The target is Centrosomal protein of 19 kDa from Stentor coeruleus.

Target sequence: MSKDFMPRRFGLKFEPPTIILEYKIPSKNKLYLHIMPMPELEPSHDPYDWLEILRKEHKPFLDAKVIEEDQILSLIEKLQDNLIGESMEGSEEGSEDHEDWVF

Starting nanobody, numbered sequentially along the chain: EVQLVESGGGLVQTGDSLRLSCAASGSISSNYQMAWFRQAPGKQRELVARVYSRGRTRYADFAKVRFTISRDTAKQTVYLQMSSLRPEDTAVYYCAVIVGVDSYWGQGTQVTVSS

The predicted pose of the binder on its target:
Amino acid sequence: MSKDFMPRRFGLKFEPPTIILEYKIPSKNKLYLHIMPMPELEPSHDPYDWLEILRKEHKPFLDAKVIEEDQILSLIEKLQDNLIGESMEGSEEGSEDHEDWVF
Amino acid sequence: EVQLVESGGGLVQTGDSLRLSCAASGSISSNYQMAWFRQAPGKQRELVARVYSRGRTRYADFAKVRFTISRDTAKQTVYLQMSSLRPEDTAVYYCAVIVGVDSYWGQGTQVTVSS
């Protein structure tokens, strides 16, 4: 019953770098979160390597038949942008709480 | 150590194009990225564009249509082609090389766009 899983949207948490998937199981009419921490993510890493890791570790949530690779790559890239931006000024932009989710 | 030299900045008019260049000297591991950032007076430094070691590019929203990043791996050089320049593009543009968690930055090149 692979059709009982409906991805809805992605969120990001920046400390630690984390991708969050909101999904629905229609038979239960309920929303769920799947949380995918990436504490080892570095700015120089190739996003394709991380895409492979995430798909392997979090099967079936990021199945290529359900979620486009460019969508996941874009999320990884946004996390990497934040890591680079924090190298010089990360301490002053602590206005977002580290526990907050950004969709 | 890695040293970066930017060039190509200057004073131009609204609507003009500029091409920035940045060459990295020194020995760098094979898995590095190059990027352009910019900083206008009184503002925080912001990403313009980056190119990963295997060629994937990423642009800030303001740059997606008007700017193009490219890389010559043999020369360890990154370029930024800027088109349709506007006064809000006025800033110091910095080249960066990113290796692991470390980043190396150039001194910057001034781009000034007059109305």

Every structure and binding effect described here is computed rather than measured.

## Variant 1: position 58

With Arg58 to Lys installed in CDR2, the nanobody is predicted to bind about as well as the starting design. Arginine forms salt bridges with the target's Glu77 and Asp81 and rests against Lys78 on the same helix. Lysine still touches Glu77 but bridges only to Asp81, which appears sufficient in this setting. The starting design remains the template, the best design so far on which changes are made.

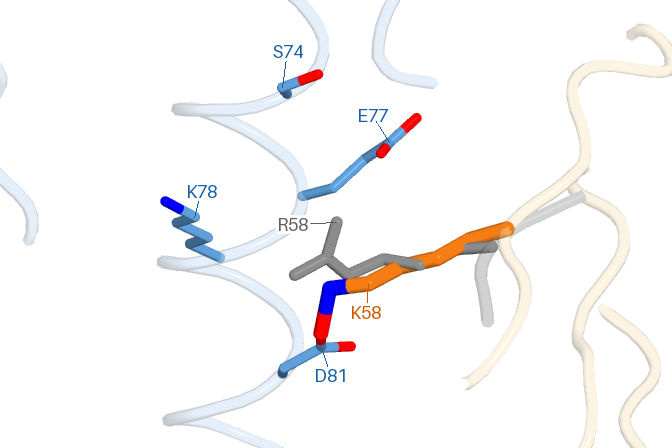
Arg58 to Lys, with the old side chain gray, the new one orange, and target residues Ser74, Glu77, Lys78 and Asp81 blue. Here and below, any dashes link polar atoms that lie close in one sampled model; the discussion ignores those that don't recur across predictions.

## Variant 2: positions 33 and 99

This variant combines Gln33 to Ser in CDR1 with Val99 to Thr in CDR3, and is predicted to bind more weakly than the template. Gln33 hydrogen-bonds to the target backbone at Pro43 and Ser44, while the binder's Val99 only grazes Ser44. The variant has no reliable modelled placement, and neither change can be blamed separately. Both are dropped.

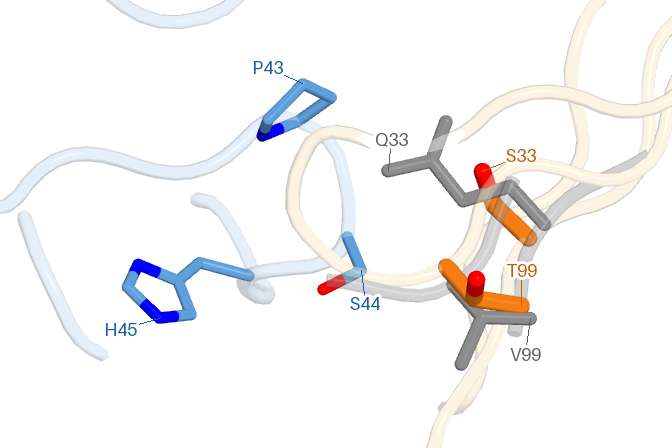
Gln33 to Ser and Val99 to Thr, with target Pro43, Ser44 and His45.

## Variant 3: positions 100 and 101

With Gly100 to Lys and Val101 to Trp in CDR3, computed binding comes out stronger than for the template. Lysine keeps a backbone hydrogen bond to target Ser44, though glycine's backbone-to-backbone bond is gone. Valine contacts only target Glu42, whereas tryptophan also reaches Pro43 and Leu83. Covering that nonpolar surface may help, but the two changes are not tested apart. Both enter the template.

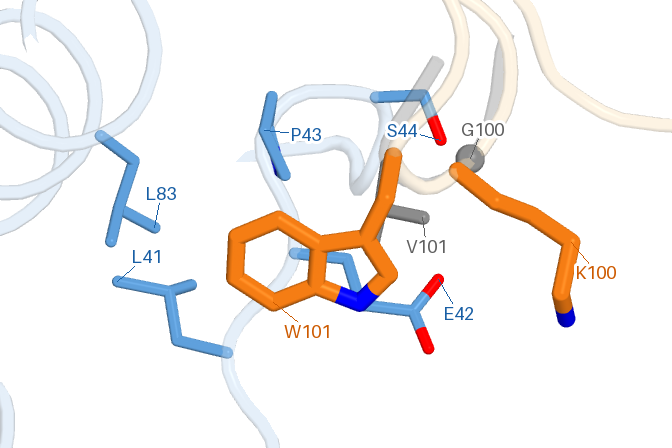
Gly100 to Lys and Val101 to Trp, with target Glu42, Pro43, Ser44 and Leu83.

## Variant 4: position 58

One would expect the Arg58 to Leu variant to bind far more weakly than the template. Leucine cannot replace arginine's salt bridges to target Glu77 and Asp81. The missing charge is a plausible cause, although the modelled complex is too uncertain to show new contacts. Arg58 stays.

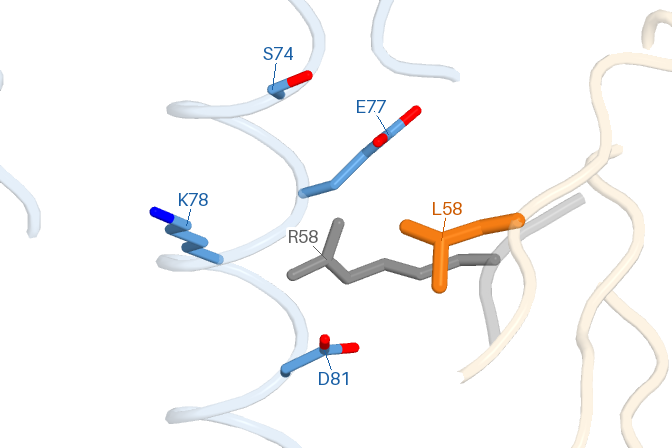
Arg58 to Leu, with target Glu77, Lys78 and Asp81.

## Variant 5: position 98

Against the target, the Ile98 to Gly form is predicted to perform far worse than the template. This CDR3 isoleucine lies against target Ile84. Glycine makes no lasting contact, and the nanobody docks differently, perhaps because it loses nonpolar bulk and gains loop flexibility. The change is dropped.

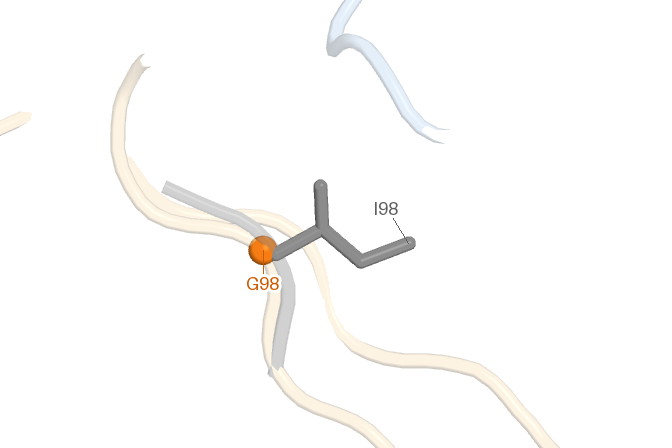
Ile98 to Gly, with the old binder laid onto the new pose and no target residue close enough to draw.

## Variant 6: position 33

With Gln33 to Pro installed, the nanobody is predicted to be a far superior binder to the template. Glutamine's hydrogen bond to the backbone of target Pro43 gives way to proline resting against Ser44. The binder's Tyr32 also gains contact with that serine, and its Ile98 with both target residues. Proline's rigid ring may shape CDR1 to fit this target loop. The change enters the template.

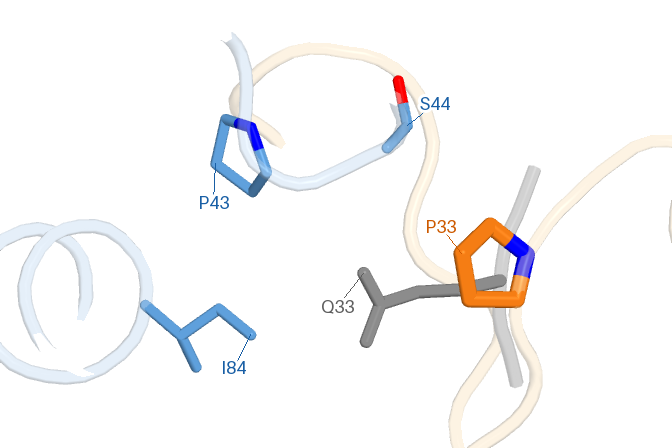
Gln33 to Pro, with target Pro43, Ser44 and Ile84.

## Variant 7: position 103

This variant carries Ser103 to Ala in CDR3 and is predicted to bind more strongly than the template. Serine has no stable target contact, and alanine only brushes target Met88, so the benefit may be indirect. In the binder's framework, Phe37 gains contact with target Glu89, Arg45 hydrogen-bonds to the backbone of target Met88, and Leu47 meets target Ile84, which the binder's Ile98 no longer touches. Ala103 is carried forward.

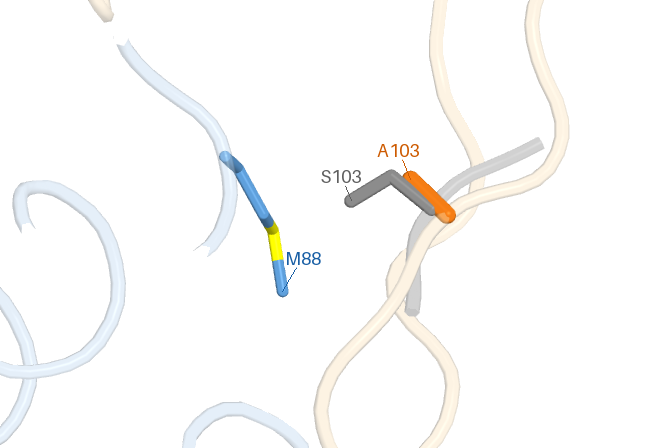
Ser103 to Ala, with target Met88.

## Variant 8: positions 54 and 56

With Arg54 to Lys and Arg56 to Met in CDR2, modelled binding comes out far weaker than for the template. Arg54 forms salt bridges with target Asp46 and Asp49, and lysine keeps only the latter. Methionine lies against target Pro47 and Tyr48 but gives up Arg56's bridges to target Asp70 and Glu77. Poorer charge pairing probably matters, though each change's share is unknown. Neither is kept.

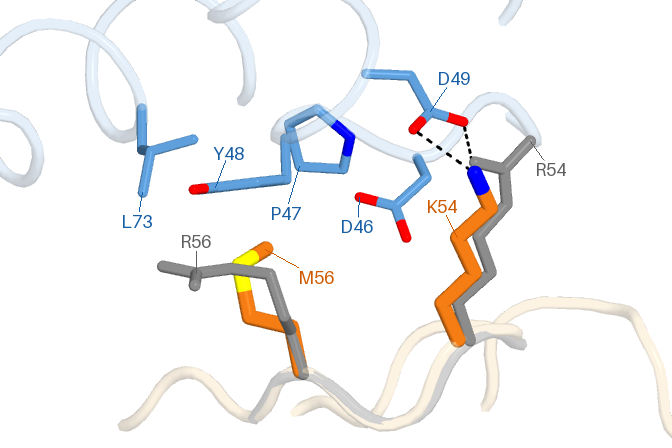
Arg54 to Lys and Arg56 to Met, with the old binder laid onto the new pose beside target Asp46, Pro47, Tyr48, Asp49 and Leu73.

## Variant 9: position 52

The Tyr52 to Thr form is predicted to perform worse against the target than the template does. This CDR2 tyrosine spans the target's Pro47, Glu77 and Gln80 and hydrogen-bonds to Gln80. Threonine only skims target Asp46 and Pro47, and seems too short to fill the space. Tyr52 stays.

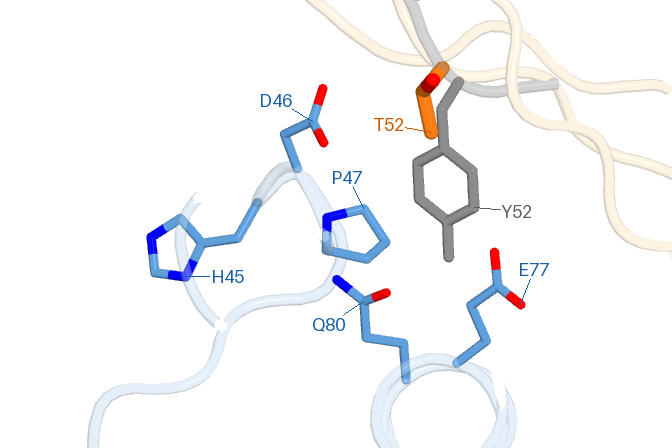
Tyr52 to Thr, with target Asp46, Pro47, Glu77 and Gln80.

## Variant 10: position 50

With Arg50 to Tyr installed in CDR2, the nanobody is expected to prove a far inferior binder to the template. Arginine engages the target helix through a salt bridge to Asp81, a hydrogen bond to the Glu77 backbone and contact with Ile84. Tyrosine retains only the Ile84 contact, suggesting that bulk cannot substitute for the polar interactions. The change is dropped.

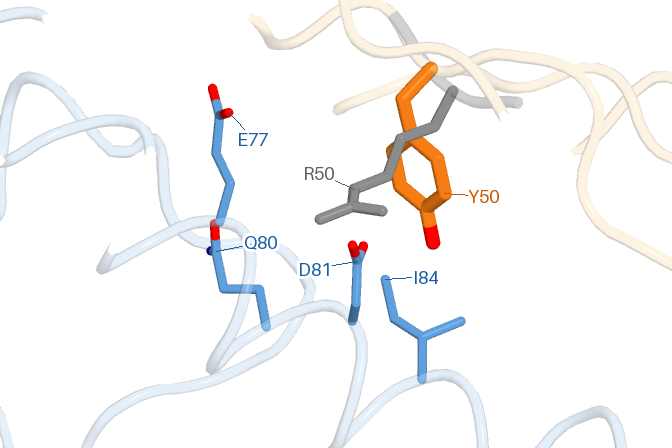
Arg50 to Tyr, with target Glu77, Asp81 and Ile84.

## Variant 11: position 32

This variant carries Tyr32 to Phe in CDR1 and is predicted to bind about as strongly as the template. Either ring sits against target Ser44, so the hydroxyl appears to add little. The template keeps tyrosine.

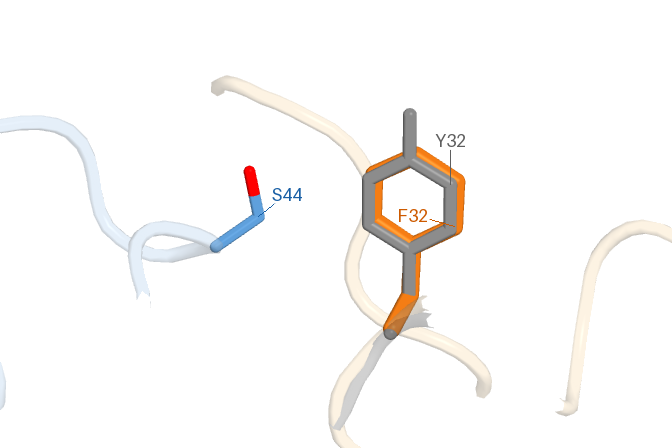
Tyr32 to Phe, with target Ser44.

## Variant 12: position 58

With Arg58 to Lys made on the current template, predicted binding comes out far weaker. Lysine holds the salt bridge to target Asp81 and the contact with Glu77 but loses Lys78. The framework contacts gained with Ala103 also disappear. The same change is neutral in the starting design, so its cost seems to depend on the surrounding interface, and the local contacts alone do not explain its size. Arg58 stays.

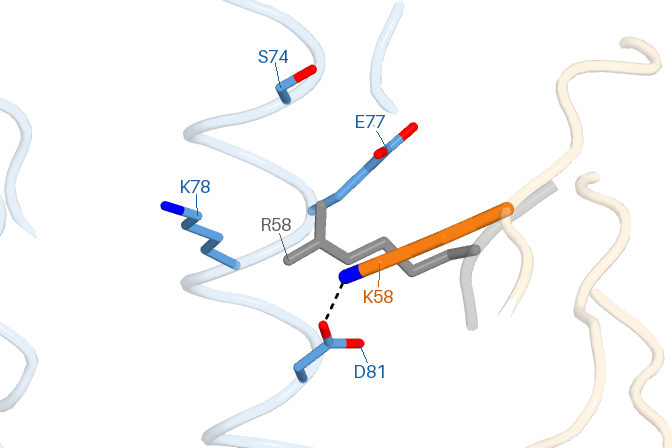
Arg58 to Lys, with target Glu77, Lys78 and Asp81.

## Variant 13: position 101

One would expect the Trp101 to Tyr variant to bind more weakly than the template. Tyrosine still meets target Glu42 and Pro43 and adds hydrogen bonds with target Leu41 and Ser87, but it does not reach Leu83. Tryptophan's broader nonpolar face may be worth more than these new bonds. Trp101 is retained.

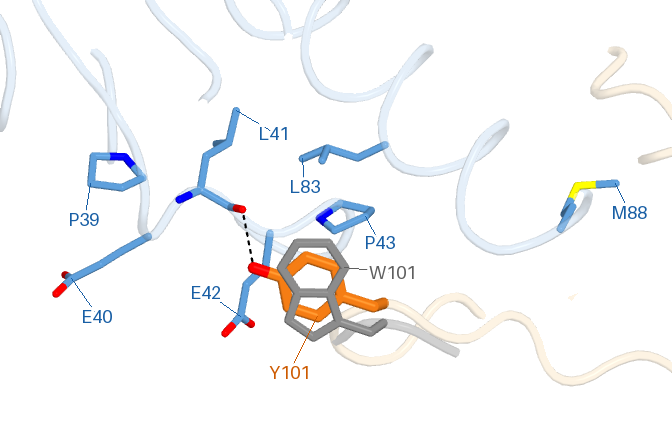
Trp101 to Tyr, with target Leu41, Glu42, Pro43 and Leu83.

## Variant 14: positions 32 and 52

Against the target, the form with Tyr32 to Asn and Tyr52 to Arg is predicted to perform far worse than the template. Asparagine scarcely reaches target Ser44. Arginine keeps tyrosine's contacts with target Glu77 and Gln80, loses Pro47, and adds a salt bridge to Asp81 and a hydrogen bond to the Pro43 backbone. The nanobody shifts, however, and its Phe37 and Leu47 leave target Ile84, which may outweigh the new bonds. Both changes are dropped.

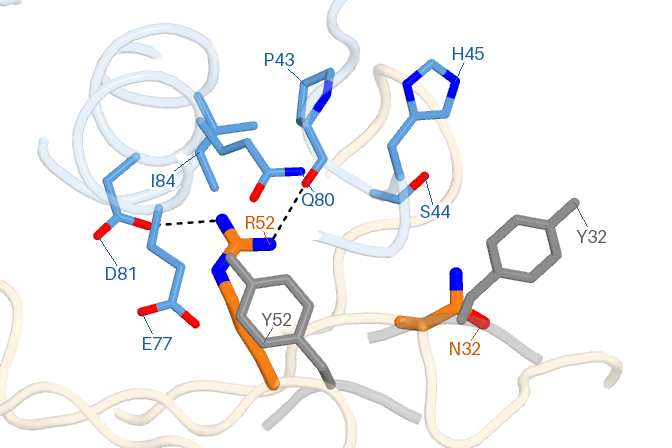
Tyr32 to Asn and Tyr52 to Arg, with target Pro43, Ser44, Glu77, Gln80 and Asp81.

## Variant 15: positions 58 and 98

With Arg58 to Thr and Ile98 to Met installed, the nanobody is predicted to be far inferior to the template. Threonine hydrogen-bonds to target Glu77 but lacks arginine's salt bridge to Asp81. Methionine keeps target Pro43 while exchanging Ser44 and Met88 for Ile84. The lost arginine could account for much of the decline, given the earlier variants, but methionine's effect is not isolated. Neither change is kept.

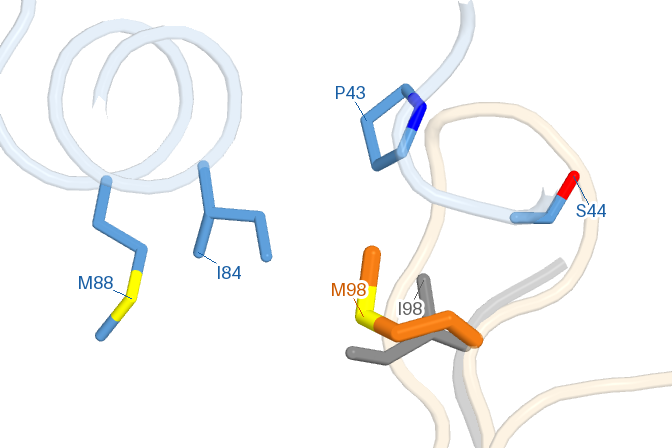
Ile98 to Met, with target Pro43, Ser44, Ile84 and Met88.

## Variant 16: positions 32 and 52

This variant pairs Tyr32 to Ile with Tyr52 to Phe and is computed to bind far more weakly than the template. Isoleucine loses the ring's contact with target Ser44. Phenylalanine stays against target Pro47 and Glu77 but, lacking a hydroxyl, no longer bonds to or touches Gln80. Either loss could contribute, and both tyrosines stay.

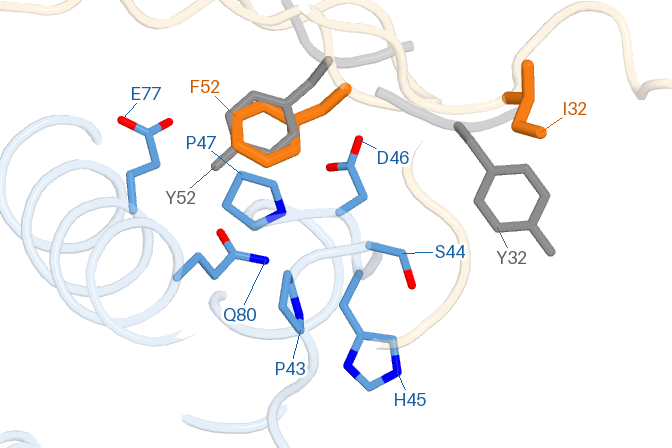
Tyr32 to Ile and Tyr52 to Phe, with target Ser44, Pro47, Glu77 and Gln80.

## Variant 17: position 98

With Ile98 to Val, predicted binding comes out far weaker than for the template. Valine preserves the contacts with target Pro43, Ser44 and Met88 and even adds Ile84, so its own contacts do not explain the result. The binder's Phe37 and Leu47 lose that target isoleucine, hinting that the shorter side chain alters how the framework sits. Ile98 stays.

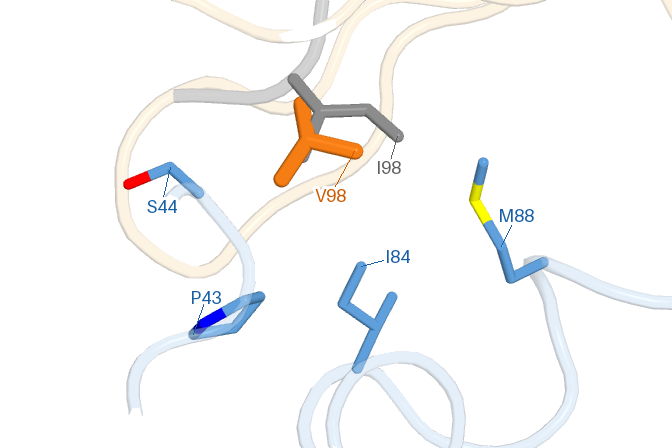
Ile98 to Val, with target Pro43, Ser44, Ile84 and Met88.

## Variant 18: positions 50 and 54

One would expect the variant with Arg50 to Gly and Arg54 to Tyr to bind far more weakly than the template. Arg50 pairs with target Asp81, and Arg54 with target Asp46 and Asp49. Neither replacement is charged, which probably matters, but no dependable arrangement of the complex emerges to show their contacts. Both changes are dropped.

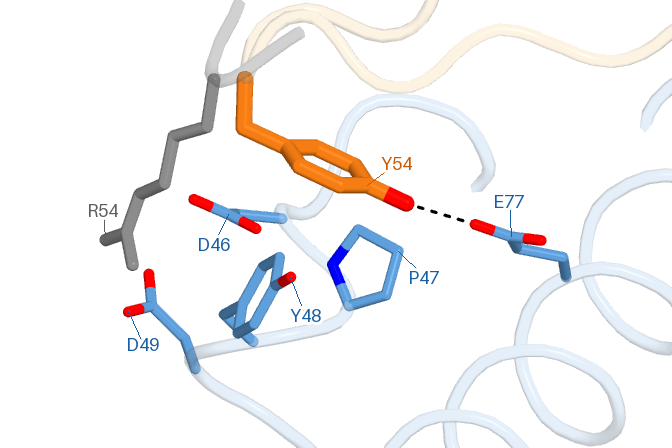
Arg54 to Tyr, with target Asp46, Tyr48 and Asp49.

## Variant 19: positions 50 and 53

The form with Arg50 to Leu and Ser53 to Thr is predicted to perform far worse than the template. Leucine gives up arginine's bonds to target Glu77 and Asp81 and hardly reaches Ile84. Threonine, also in CDR2, hydrogen-bonds to target Asp46, which serine only grazes. The result fits a need for Arg50, although threonine is not tested alone. Neither change is kept.

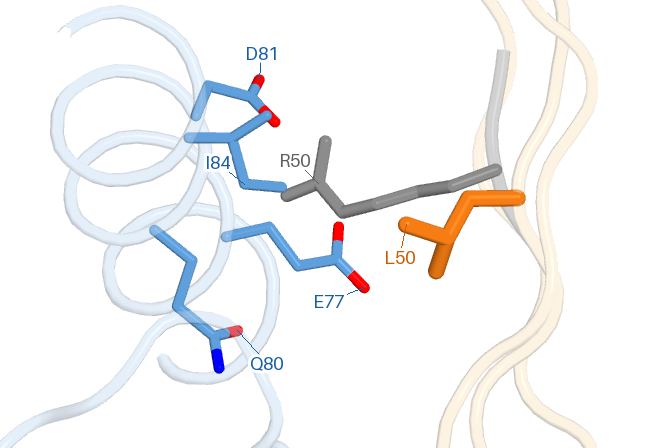
Arg50 to Leu, with target Glu77, Asp81 and Ile84.

## The resulting design

The best design is variant 7, which carries Gln33 to Pro, Gly100 to Lys, Val101 to Trp and Ser103 to Ala. It is predicted to bind far more strongly than the starting nanobody, and its interface is modelled with confidence.

Final sequence: EVQLVESGGGLVQTGDSLRLSCAASGSISSNYPMAWFRQAPGKQRELVARVYSRGRTRYADFAKVRFTISRDTAKQTVYLQMSSLRPEDTAVYYCAVIVKWDAYWGQGTQVTVSS

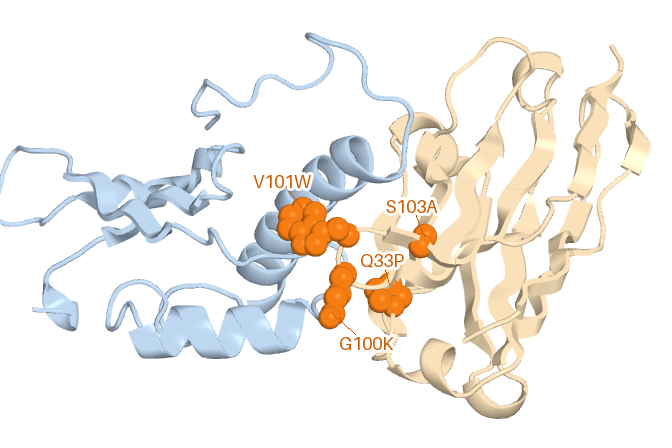
The whole final complex, with the target pale blue, the binder pale orange and the side chains that differ from the start as orange spheres.

## What this target wants from a binder

The predictions favor arginines in CDR2 facing the target's acidic surface: Arg50 and Arg58 at target Asp81 and Glu77, Arg54 at target Asp46 and Asp49, and Arg56 at target Asp70 and Glu77. Single changes support positions 50 and 58, whereas the evidence for 54 and 56 comes from combinations. Among these arginines, position 52 favors tyrosine, whose ring and hydroxyl suit the space between target Pro47 and Gln80.

Around the target's Pro43 and Ser44 loop and nearby Leu83, Ile84 and Met88, the predictions favor closely fitting, largely nonpolar binder residues: proline at 33, isoleucine at 98, tryptophan at 101 and alanine at 103. Tyrosine and phenylalanine serve about equally at 32, and the separate value of Lys100 is unknown. The binder's Phe37, Arg45 and Leu47 extend the interface onto the framework, and many variants predicted to be weaker lose some of their contacts.

The predictions argue against removing CDR2's positive charges, shrinking binder positions 52, 98 or 101, and trading a close fit for extra hydrogen bonds. Even conservative changes, such as lysine at 58 or valine at 98, carry a large predicted cost in the final design.